# Side-chain swaps in an antibody Fv against UPF0102 protein BVG79_00261

The target is UPF0102 protein BVG79_00261 from Rhodobacterales: MTNGLRNTLQGAAAEDAVLRHYQALGANLLHRRWRGAGAEIDLILQHADLTLFVEVKSAPTFDRAAFALSPAQAQRIIRAADSYMAGRLQPTRLDLALVDGQGHVRVIENAFFI

The starting Fv, numbered sequentially along each chain: VH: QVQLQQSRAELARPGASVKMSCKASGYDFTRYILQWVKQRPGQALEWIGYILSDGDIAKNNQKFKDKATLTADKSSSTAYMQLSSLTSDDSAVYYCARGPSEYGYWGQGTTLTVSS VL: DIVLTQSPAILSVTPGDSVSLSCRASQSIALLLHWYQQRSHESPRLLITYIVTLASGIPSRFSGNGSGTDFTLNINSVETEDFGMYFCQQTFDKPFTFGGGTKLEIK

Co-folded model of the target and the binder:
């Protein structure tokens, strides 16, 4: 199994945990692993009128998970979110969701510039 | 209710250092980035940097890398900014602010006056 | 650094007028443009994030639009409490930068 495939399987489990976290808060899934403008957005959700773009990062600890988002990756995801909106003037937010080695979820709202 | 309570005004001499505080209440301190912003009288706002208290991650505007040191104490929900090697150009109001979200909140500001 | 240029520098209006404030970025900043209000002797407060998202507690007479490099803050029917400074901020790339501001003043 390549590192890319293993990371995909681990990322899918982390994405599921994050999705359930937001669903418990009343959000609905719009898209999963949506691709546009040369990047992939892990989760796109709707909560009331708000469109939520969520990047999921997992690692053994929250500190390591937060560090895993590079500035270049962040900018590509921002451009993909902008492409998804396609000029629509709707409320939006970009969140970073962290998953530790035990599956605990912590969301940093509006933190896509780390 | 969300509140960011900043420390009292400071008067300092050139060459000294000061450490300001920003105490957060009414929310989970670890879920939001705290920004620090400088505003000299009659001038625009200038971004100093931010801190993410979970993991003690701080990023500074390169302009302030040798001027401002950002830290946080999760147990007291308090962010700190230390300004070093003070000059008259450091005289300003300094704000802490919870990130630019739909719930963004600003502290009341701490005035620093540097005089010889 | 990304430069945000706000215009006009000063906008003199009568309560009840509708106004538009401009913010132009030196490069594309996608949707990461935010608007702040600062009344005289007060802290700034967030009005709008991500071009269009109204912050909590902000009246619906405030709205935003734009894309890429050109952004607008609209105030429909200015009220007396709306006079003060307005700043835009980008958080697309570090260092995050603010515009120079537009002063909204009573005519």
């Amino acid at each position: 199994m390549t590192n890319g495939l293993r990371n995909t399987l681990q990322g899918a489990a982390a994405e599921d945990a994050v999705l359930r976290h937001y669903q418990a808060l009343g959000a609905n899934l719009l898209h999963r692993r949506w691709r546009g403008a040369g990047a992939e957005i892990d989760l796109i959700l709707q909560h009331a009128d708000l469109t939520l773009f969520v990047e999921v990062k997992s690692a053994p600890t929250f500190d390591r998970a937060a560090f895993a988002l590079s500035p270049a990756q962040a900018q590509r995801i921002i451009r993909a979110a902008d492409s998804y909106m396609a000029g629509r003037l709707q409320p939006t937010r970009l969140d970073l969701a962290l998953v530790d080695g035990q599956g605990h979820v912590r969301v940093i709202e509006n933190a896509f510039f780390i | 209710q969300v509140q960011l309570q900043q420390s009292r005004a400071e008067l300092a001499r050139p060459g000294a250092s000061v450490k300001m505080s920003c105490k957060a209440s009414g929310y989970d301190f670890t879920r939001y980035i705290l920004q620090w912003v400088k505003q000299r009288p009659g001038q625009a706002l200038e971004w100093i940097g931010y801190i993410l208290s979970d993991g003690d991650i701080a990023k500074n505007n390169q302009k302030f890398k040798d001027k401002a040191t950002l830290t946080a104490d999760k147990s007291s929900s308090t962010a700190y900014m230390q300004l070093s090697s003070l000059t008259s150009d450091d005289s300003a109001v300094y704000y802490c602010a919870r990130g630019p979200s739909e719930y963004g909140y600003w502290g009341q500001g701490t005035t620093l006056t540097v005089s010889s | 650094d990304i430069v945000l240029t706000q215009s006009p520098a000063i906008l003199s209006v009568t309560p009840g007028d509708s106004v538009s404030l401009s913010c132009r970025a030196s490069q594309s900043i996608a949707l990461l443009l935010h608007w702040y209000q600062q009344r005289s002797h007060e802290s700034p407060r967030l009005l709008i994030t991500y071009i269009v998202t109204l912050a909590s507690g902000i009246p619906s007479r405030f709205s935003g639009n734009g894309s890429g490099t050109d952004f607008t803050l609209n105030i429909n029917s200015v009220e007396t409490e709306d006079f003060g400074m307005y700043f835009c901020q980008q958080t697309f790339d570090k260092p995050f930068t603010f515009g120079g501001g537009t002063k909204l003043e009573i005519k």

All structures and binding changes here are computed, and none has been confirmed by measurement.

## The CDR3 loops and the target's tail

The first candidate, heavy p.Ser101Ile/light p.Phe96Trp, loses on predicted affinity against the starting design, our initial incumbent. Heavy Ser101 (CDR-H3) originally rests against target Asn110, and light Phe96 (CDR-L3) against target Phe113. The variant cannot be placed reliably. Both swaps add bulk, so crowding is plausible, but neither can be singled out.

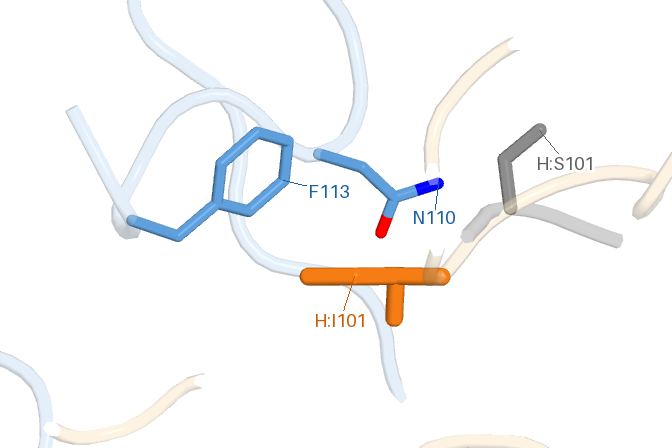
Heavy p.Ser101Ile near target Asn110 and Phe113, with the old side chain gray, the new one orange and target residues blue. In every panel, a dashed line is a polar contact in that particular model; the text counts only contacts that most of the models share.

According to the prediction, heavy p.Ser101Ala/light p.Lys94Ala binds far worse than the incumbent. The swaps remove the serine hydroxyl near target Asn110 and truncate a CDR-L3 lysine that hydrogen-bonds to the backbone of target Ile114. Lost polar interactions could be responsible, though no dependable structure emerges to check.

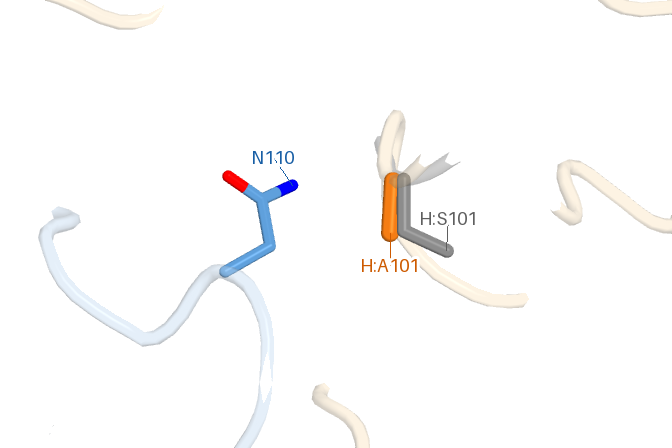
Heavy p.Ser101Ala beside target Asn110.

## CDR-H2 and the helix at target Asp63

With heavy p.Asp54Leu, the target is expected to find the Fv a tighter partner. The aspartate forms a salt bridge with target Arg106 but also sits near the like-charged target Asp63. Leucine instead lies against target Phe62, Asp63 and Ala66, and heavy framework Lys74 gains a salt bridge to that Asp63. Relieved repulsion and hydrophobic packing probably outweigh the lost Arg106 pairing and a couple of lost light-chain contacts. This becomes the incumbent.

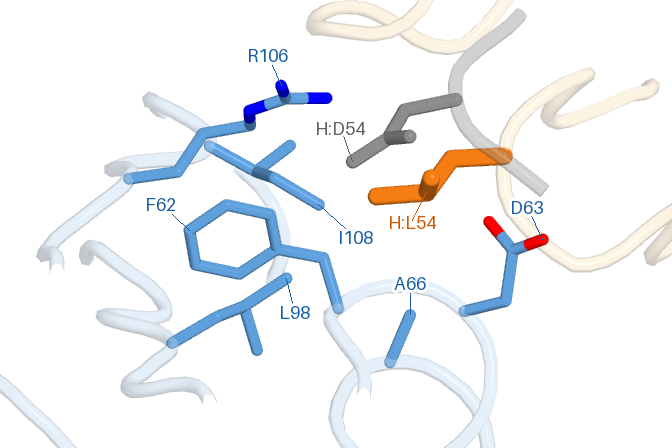
Heavy p.Asp54Leu among target Phe62, Asp63, Ala66 and Arg106.

Heavy p.Leu54Pro/light p.Thr91Ala appears detrimental to predicted binding. Proline only grazes the helix that leucine covers, while the CDR-L3 alanine keeps threonine's contact with target Phe113. That makes the shorter, stiffer proline the likelier cause, although the swaps are not separated.

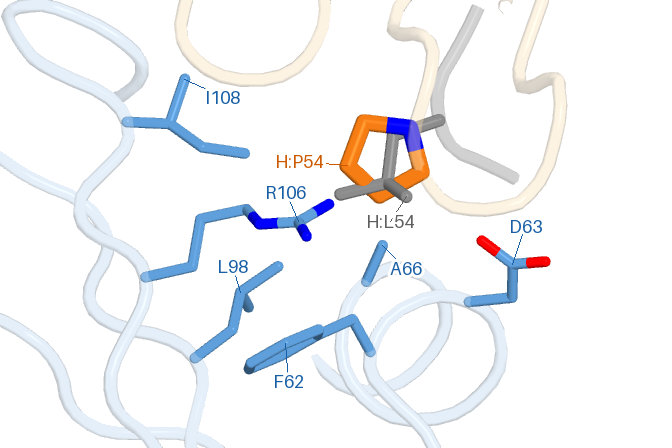
Heavy p.Leu54Pro near target Phe62, Asp63, Ala66 and Arg106.

## CDR-L1 and CDR-L2

Light p.Ala30Val roughly ties with the incumbent on computed affinity. In CDR-L1, valine keeps alanine's contact with target Asp82 and also reaches target Ile78, while heavy Tyr50 loses touch with target Ile114. There seems to be room for a larger side chain but little net reward, and alanine stays.

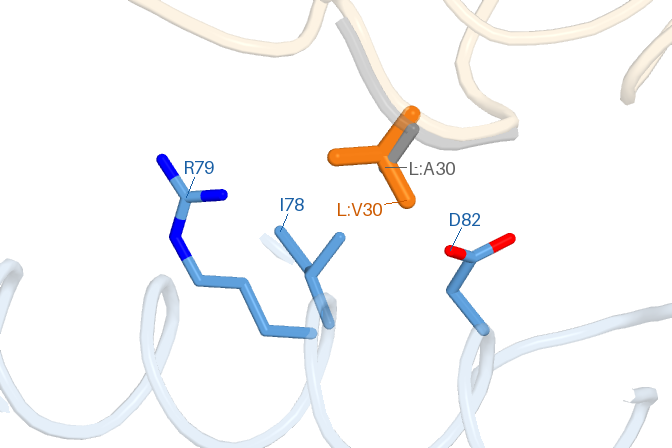
Light p.Ala30Val near target Ile78, Arg79 and Asp82.

Light p.Val52Thr is predicted to bind far worse than the incumbent. This CDR-L2 valine nestles against the target loop of Leu89, Gln90 and Pro91, and the variant has no trustworthy binding geometry. Threonine is nearly the same shape, so I suspect the cost of burying a hydroxyl where a methyl belongs.

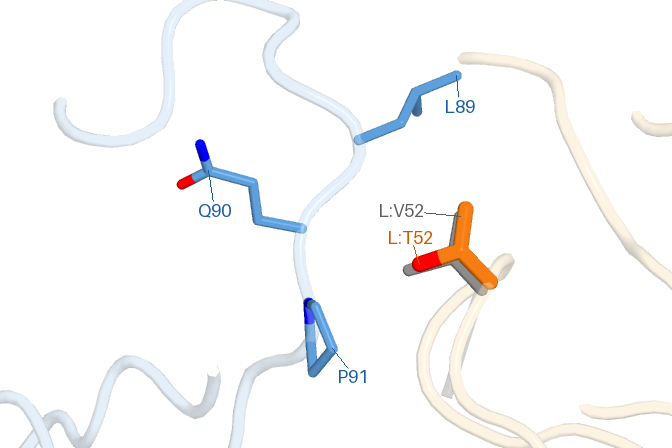
Light p.Val52Thr, laid onto the earlier design's pose, near target Leu89, Gln90 and Pro91.

Put light p.Leu31Thr into the incumbent and the modelled result is a much looser partner. The CDR-L1 leucine leans on the target helix at Asp82, and the threonine variant's position is uncertain. A shorter, polar, beta-branched residue may cover that surface poorly.

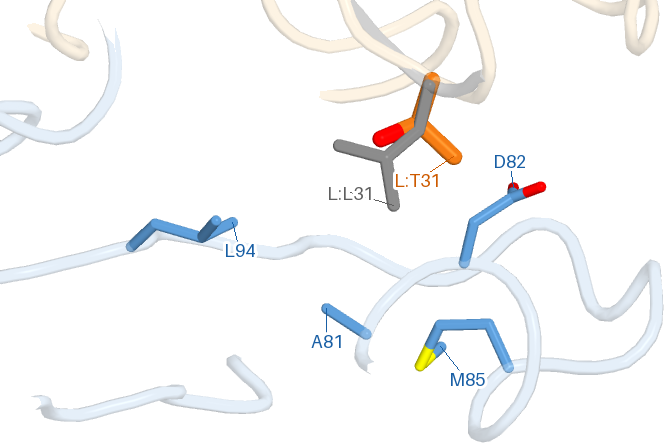
Light p.Leu31Thr, laid onto the earlier design's pose, near target Ala81, Asp82, Met85 and Leu94.

## CDR-H2 and CDR-L3 around target Phe113 and Ile114

Heavy p.Ile57Gln looks inconsequential for predicted binding. The CDR-H2 isoleucine touches target Ala66 and Phe67. Glutamine keeps the Phe67 contact and hydrogen-bonds to the Ala66 backbone, with small packing gains elsewhere. The polar bond presumably just offsets the lost hydrophobicity, and isoleucine is retained.

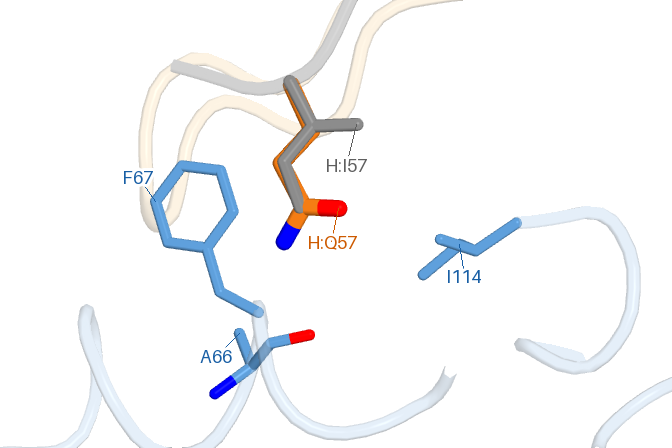
Heavy p.Ile57Gln near target Ala66, Phe67 and Ile114.

Against the incumbent, light p.Thr91Tyr loses heavily on predicted affinity. Threonine sits directly against target Phe113, and the tyrosine variant yields no credible complex. Since alanine preserves that contact, the likely problem is a ring too large for the space.

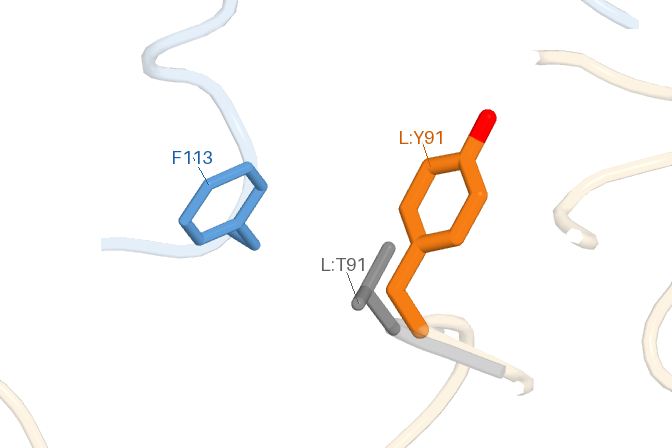
Light p.Thr91Tyr, laid onto the earlier design's pose, beside target Phe113.

The prediction has light p.Lys94Ile/p.Phe96Tyr binding about as well as the incumbent. Isoleucine trades lysine's hydrogen bonds to the backbone of target Phe113 and Ile114 for nonpolar contact with Ile114. Tyrosine only brushes the Phe113 that phenylalanine presses against, and heavy Ile33 lets go of target Ile114. Gains and losses may cancel, and neither swap is kept.

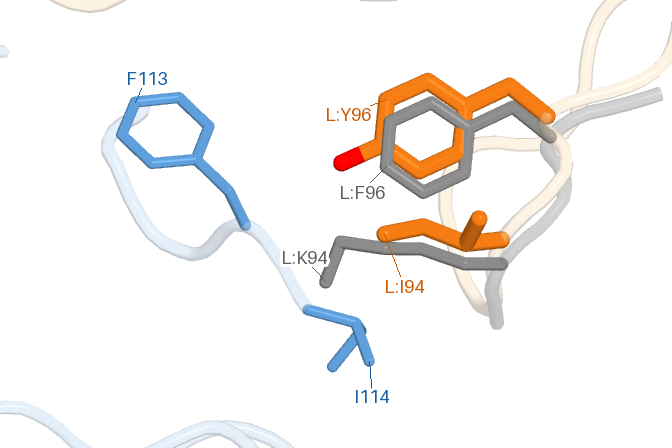
Light p.Lys94Ile/p.Phe96Tyr beside target Phe113 and Ile114.

With light p.Asp93Ser, the target should find an essentially unchanged partner, going by the model. Both aspartate and serine make only marginal contact with target Gln75, so the charge at this CDR-L3 position seems to matter little. Aspartate stays.

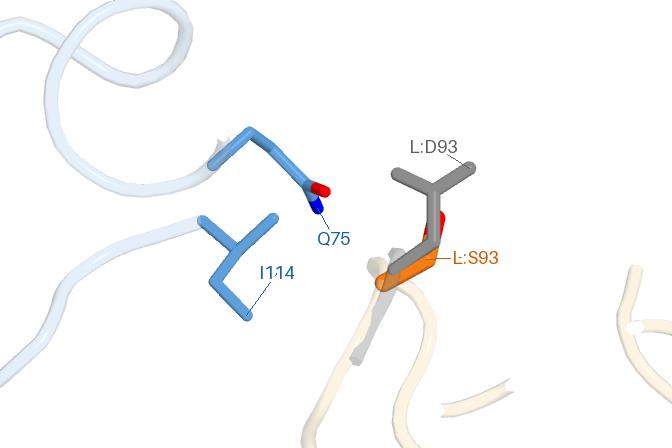
Light p.Asp93Ser near target Gln75 and Ile114.

Heavy p.Tyr50Asn appears strongly beneficial to predicted binding. The CDR-H2 tyrosine touches target Ile114, whereas asparagine fits against target Phe113 and hydrogen-bonds to its backbone. Light Lys94 gives up its own bond to that backbone, but heavy Ile33, Gln35 and Lys59 gain contacts with target Ala111, Phe113 and Ile114, respectively. My reading is that removing the ring lets the target's tail settle in, with the small amide satisfying its backbone. This is the new incumbent.

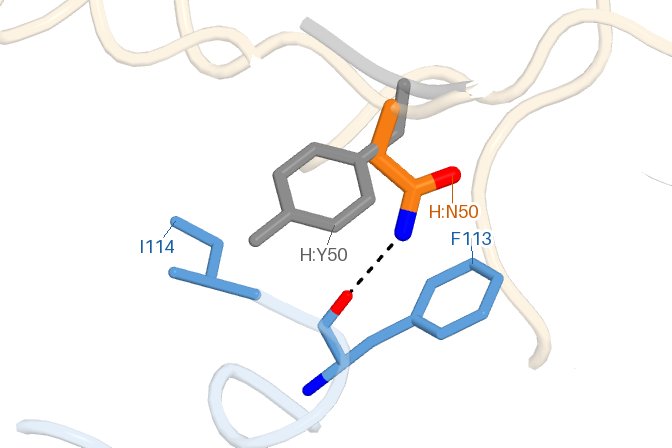
Heavy p.Tyr50Asn beside target Phe113 and Ile114.

## The target's 92–94 strand and the helix at Ile78

Light p.Tyr50Glu about ties with the incumbent on predicted affinity. This CDR-L2 tyrosine spans target Thr92, Arg93, Leu94 and Asn110, hydrogen-bonding to the Leu94 backbone and to Asn110. Glutamate offers only a hydrogen bond to target Thr92. The contacts do not explain why so much can go at no apparent cost. Tyrosine remains.

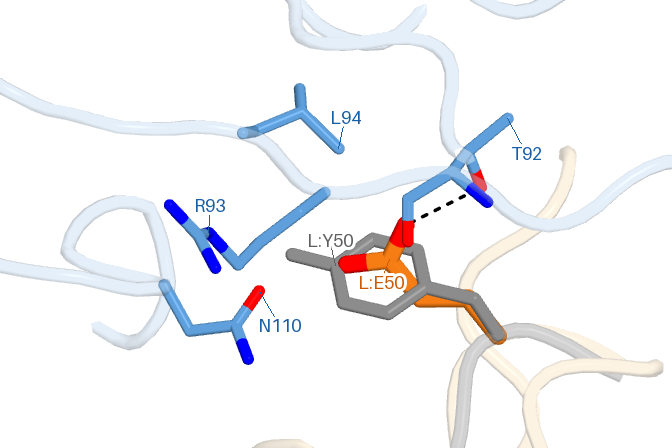
Light p.Tyr50Glu near target Thr92, Arg93, Leu94 and Asn110.

Heavy p.Ile57Lys/light p.Phe92Trp is computed to bind worse than the incumbent. Lysine keeps isoleucine's contact with target Ile114 but exchanges packing against target Ala66 and Phe67 for hydrogen bonds to the Ala66 and Leu69 backbone. The CDR-L3 tryptophan meets target Gln75, Ile78 and Arg79 just as phenylalanine does. Elsewhere, light Asp93 gains a bond to target Gln75 and light Tyr50 loses its bond to target Leu94. Either a partly buried charge or the larger ring could be the cost.

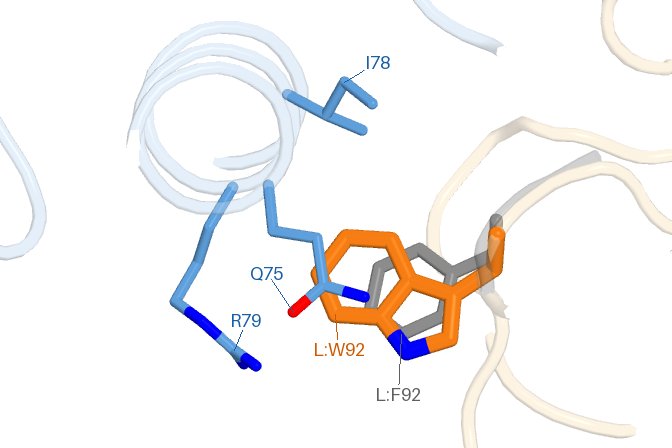
Light p.Phe92Trp against target Gln75, Ile78 and Arg79.

Engineer in heavy p.Glu102Gln and the predicted grip is about unchanged. The CDR-H3 glutamate, salt-bridged to target Arg93 in the starting design, now only skims Arg93 and Asn110. Glutamine makes no lasting contact, so the charge is probably contributing little. The incumbent stands.

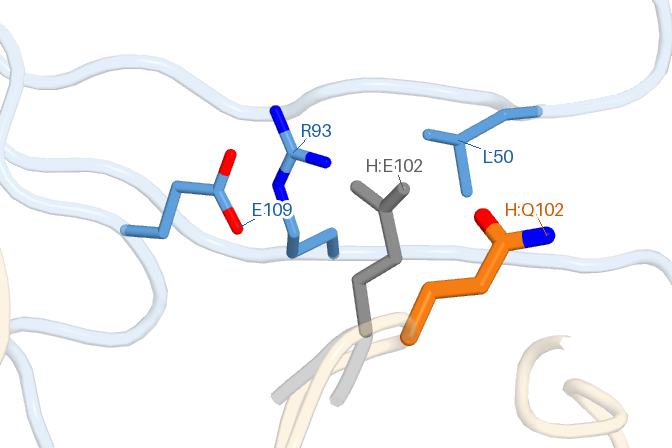
Heavy p.Glu102Gln near target Leu50, Arg93 and Glu109.

Heavy p.Glu102Gln/light p.Leu32Met appears beneficial to modelled binding and becomes the incumbent. Glutamine now reaches target Leu50, and the CDR-L1 methionine touches target Ile78, as leucine does. Heavy Arg31 gains a bond to the backbone of target Val107 and escapes a like-charge approach to target Arg106. Light Asp93 bonds to target Gln75, while light Tyr50 loses its bond to target Leu94. Because the glutamine alone ties, flexible methionine may allow better seating, either by itself or in concert with it.

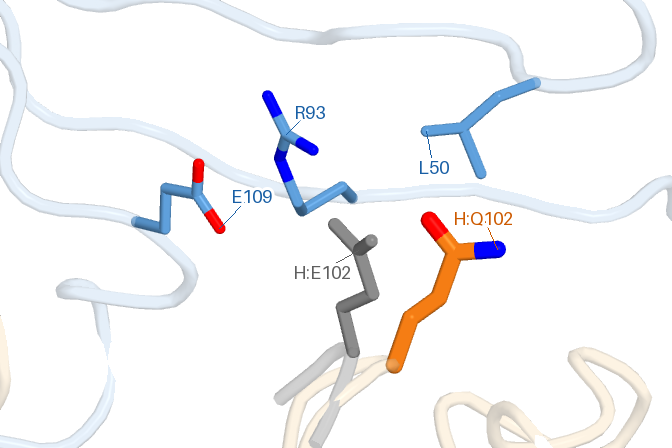
Heavy p.Glu102Gln, from the paired swap, near target Leu50, Arg93 and Glu109.

Light p.Met32Tyr loses to the incumbent on predicted affinity. Tyrosine keeps the target Ile78 contact, bonds to its backbone and reaches target Leu94. However, light Leu31 shifts from target Ala81 toward Met85, heavy Asn50 loses its packing with target Phe113, and heavy Gln102 leaves target Leu50. The rigid ring seems to buy local contacts by disturbing the wider fit, so methionine stays.

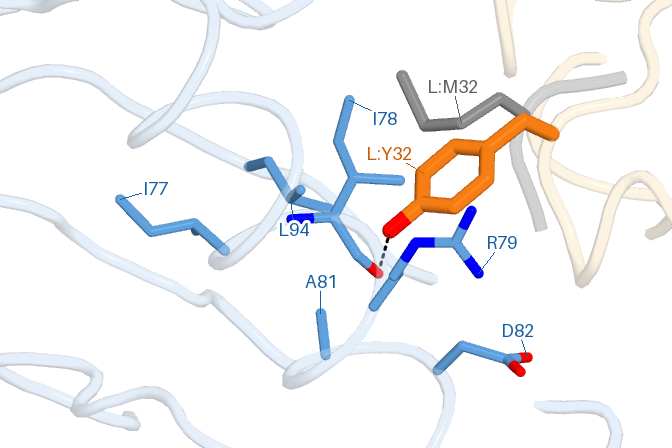
Light p.Met32Tyr near target Ile78, Ala81, Asp82 and Leu94.

## What the target wants

The best design carries heavy p.Tyr50Asn/p.Asp54Leu/p.Glu102Gln and light p.Leu32Met. It has a confidently modelled interface and is predicted to bind far better than the start.

Its sequence: VH: QVQLQQSRAELARPGASVKMSCKASGYDFTRYILQWVKQRPGQALEWIGNILSLGDIAKNNQKFKDKATLTADKSSSTAYMQLSSLTSDDSAVYYCARGPSQYGYWGQGTTLTVSS VL: DIVLTQSPAILSVTPGDSVSLSCRASQSIALMLHWYQQRSHESPRLLITYIVTLASGIPSRFSGNGSGTDFTLNINSVETEDFGMYFCQQTFDKPFTFGGGTKLEIK

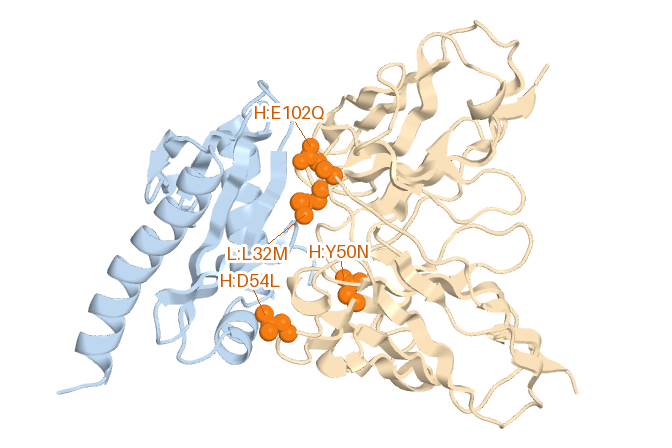
The final complex, with the target pale blue, the binder pale orange and side chains that differ from the start as orange spheres.

Around target Phe113 and Ile114, the predictions favor room and a backbone partner: a small amide at heavy 50 and a compact residue at light 91, with heavy Ile33 and light Phe96 alongside. At target Phe62, Asp63 and Ala66, they favor leucine over an acid at heavy 54, leaving heavy Lys74 to pair with the target's charge.

On the light-chain side, they favor aliphatic residues: Val52 against target Leu89 and Gln90, Leu31 against target Ala81 and Asp82, and flexible Met32 (alongside heavy Gln102) against target Ile78. Light 30, 50 and 93 each tolerate the substitution tried, as does heavy 57 with glutamine.

The swaps to avoid are threonine at light 31 or 52 and tyrosine at light 32 or 91. Replacing heavy Ser101 or putting proline at heavy 54 also looks risky, though that evidence comes only from paired swaps.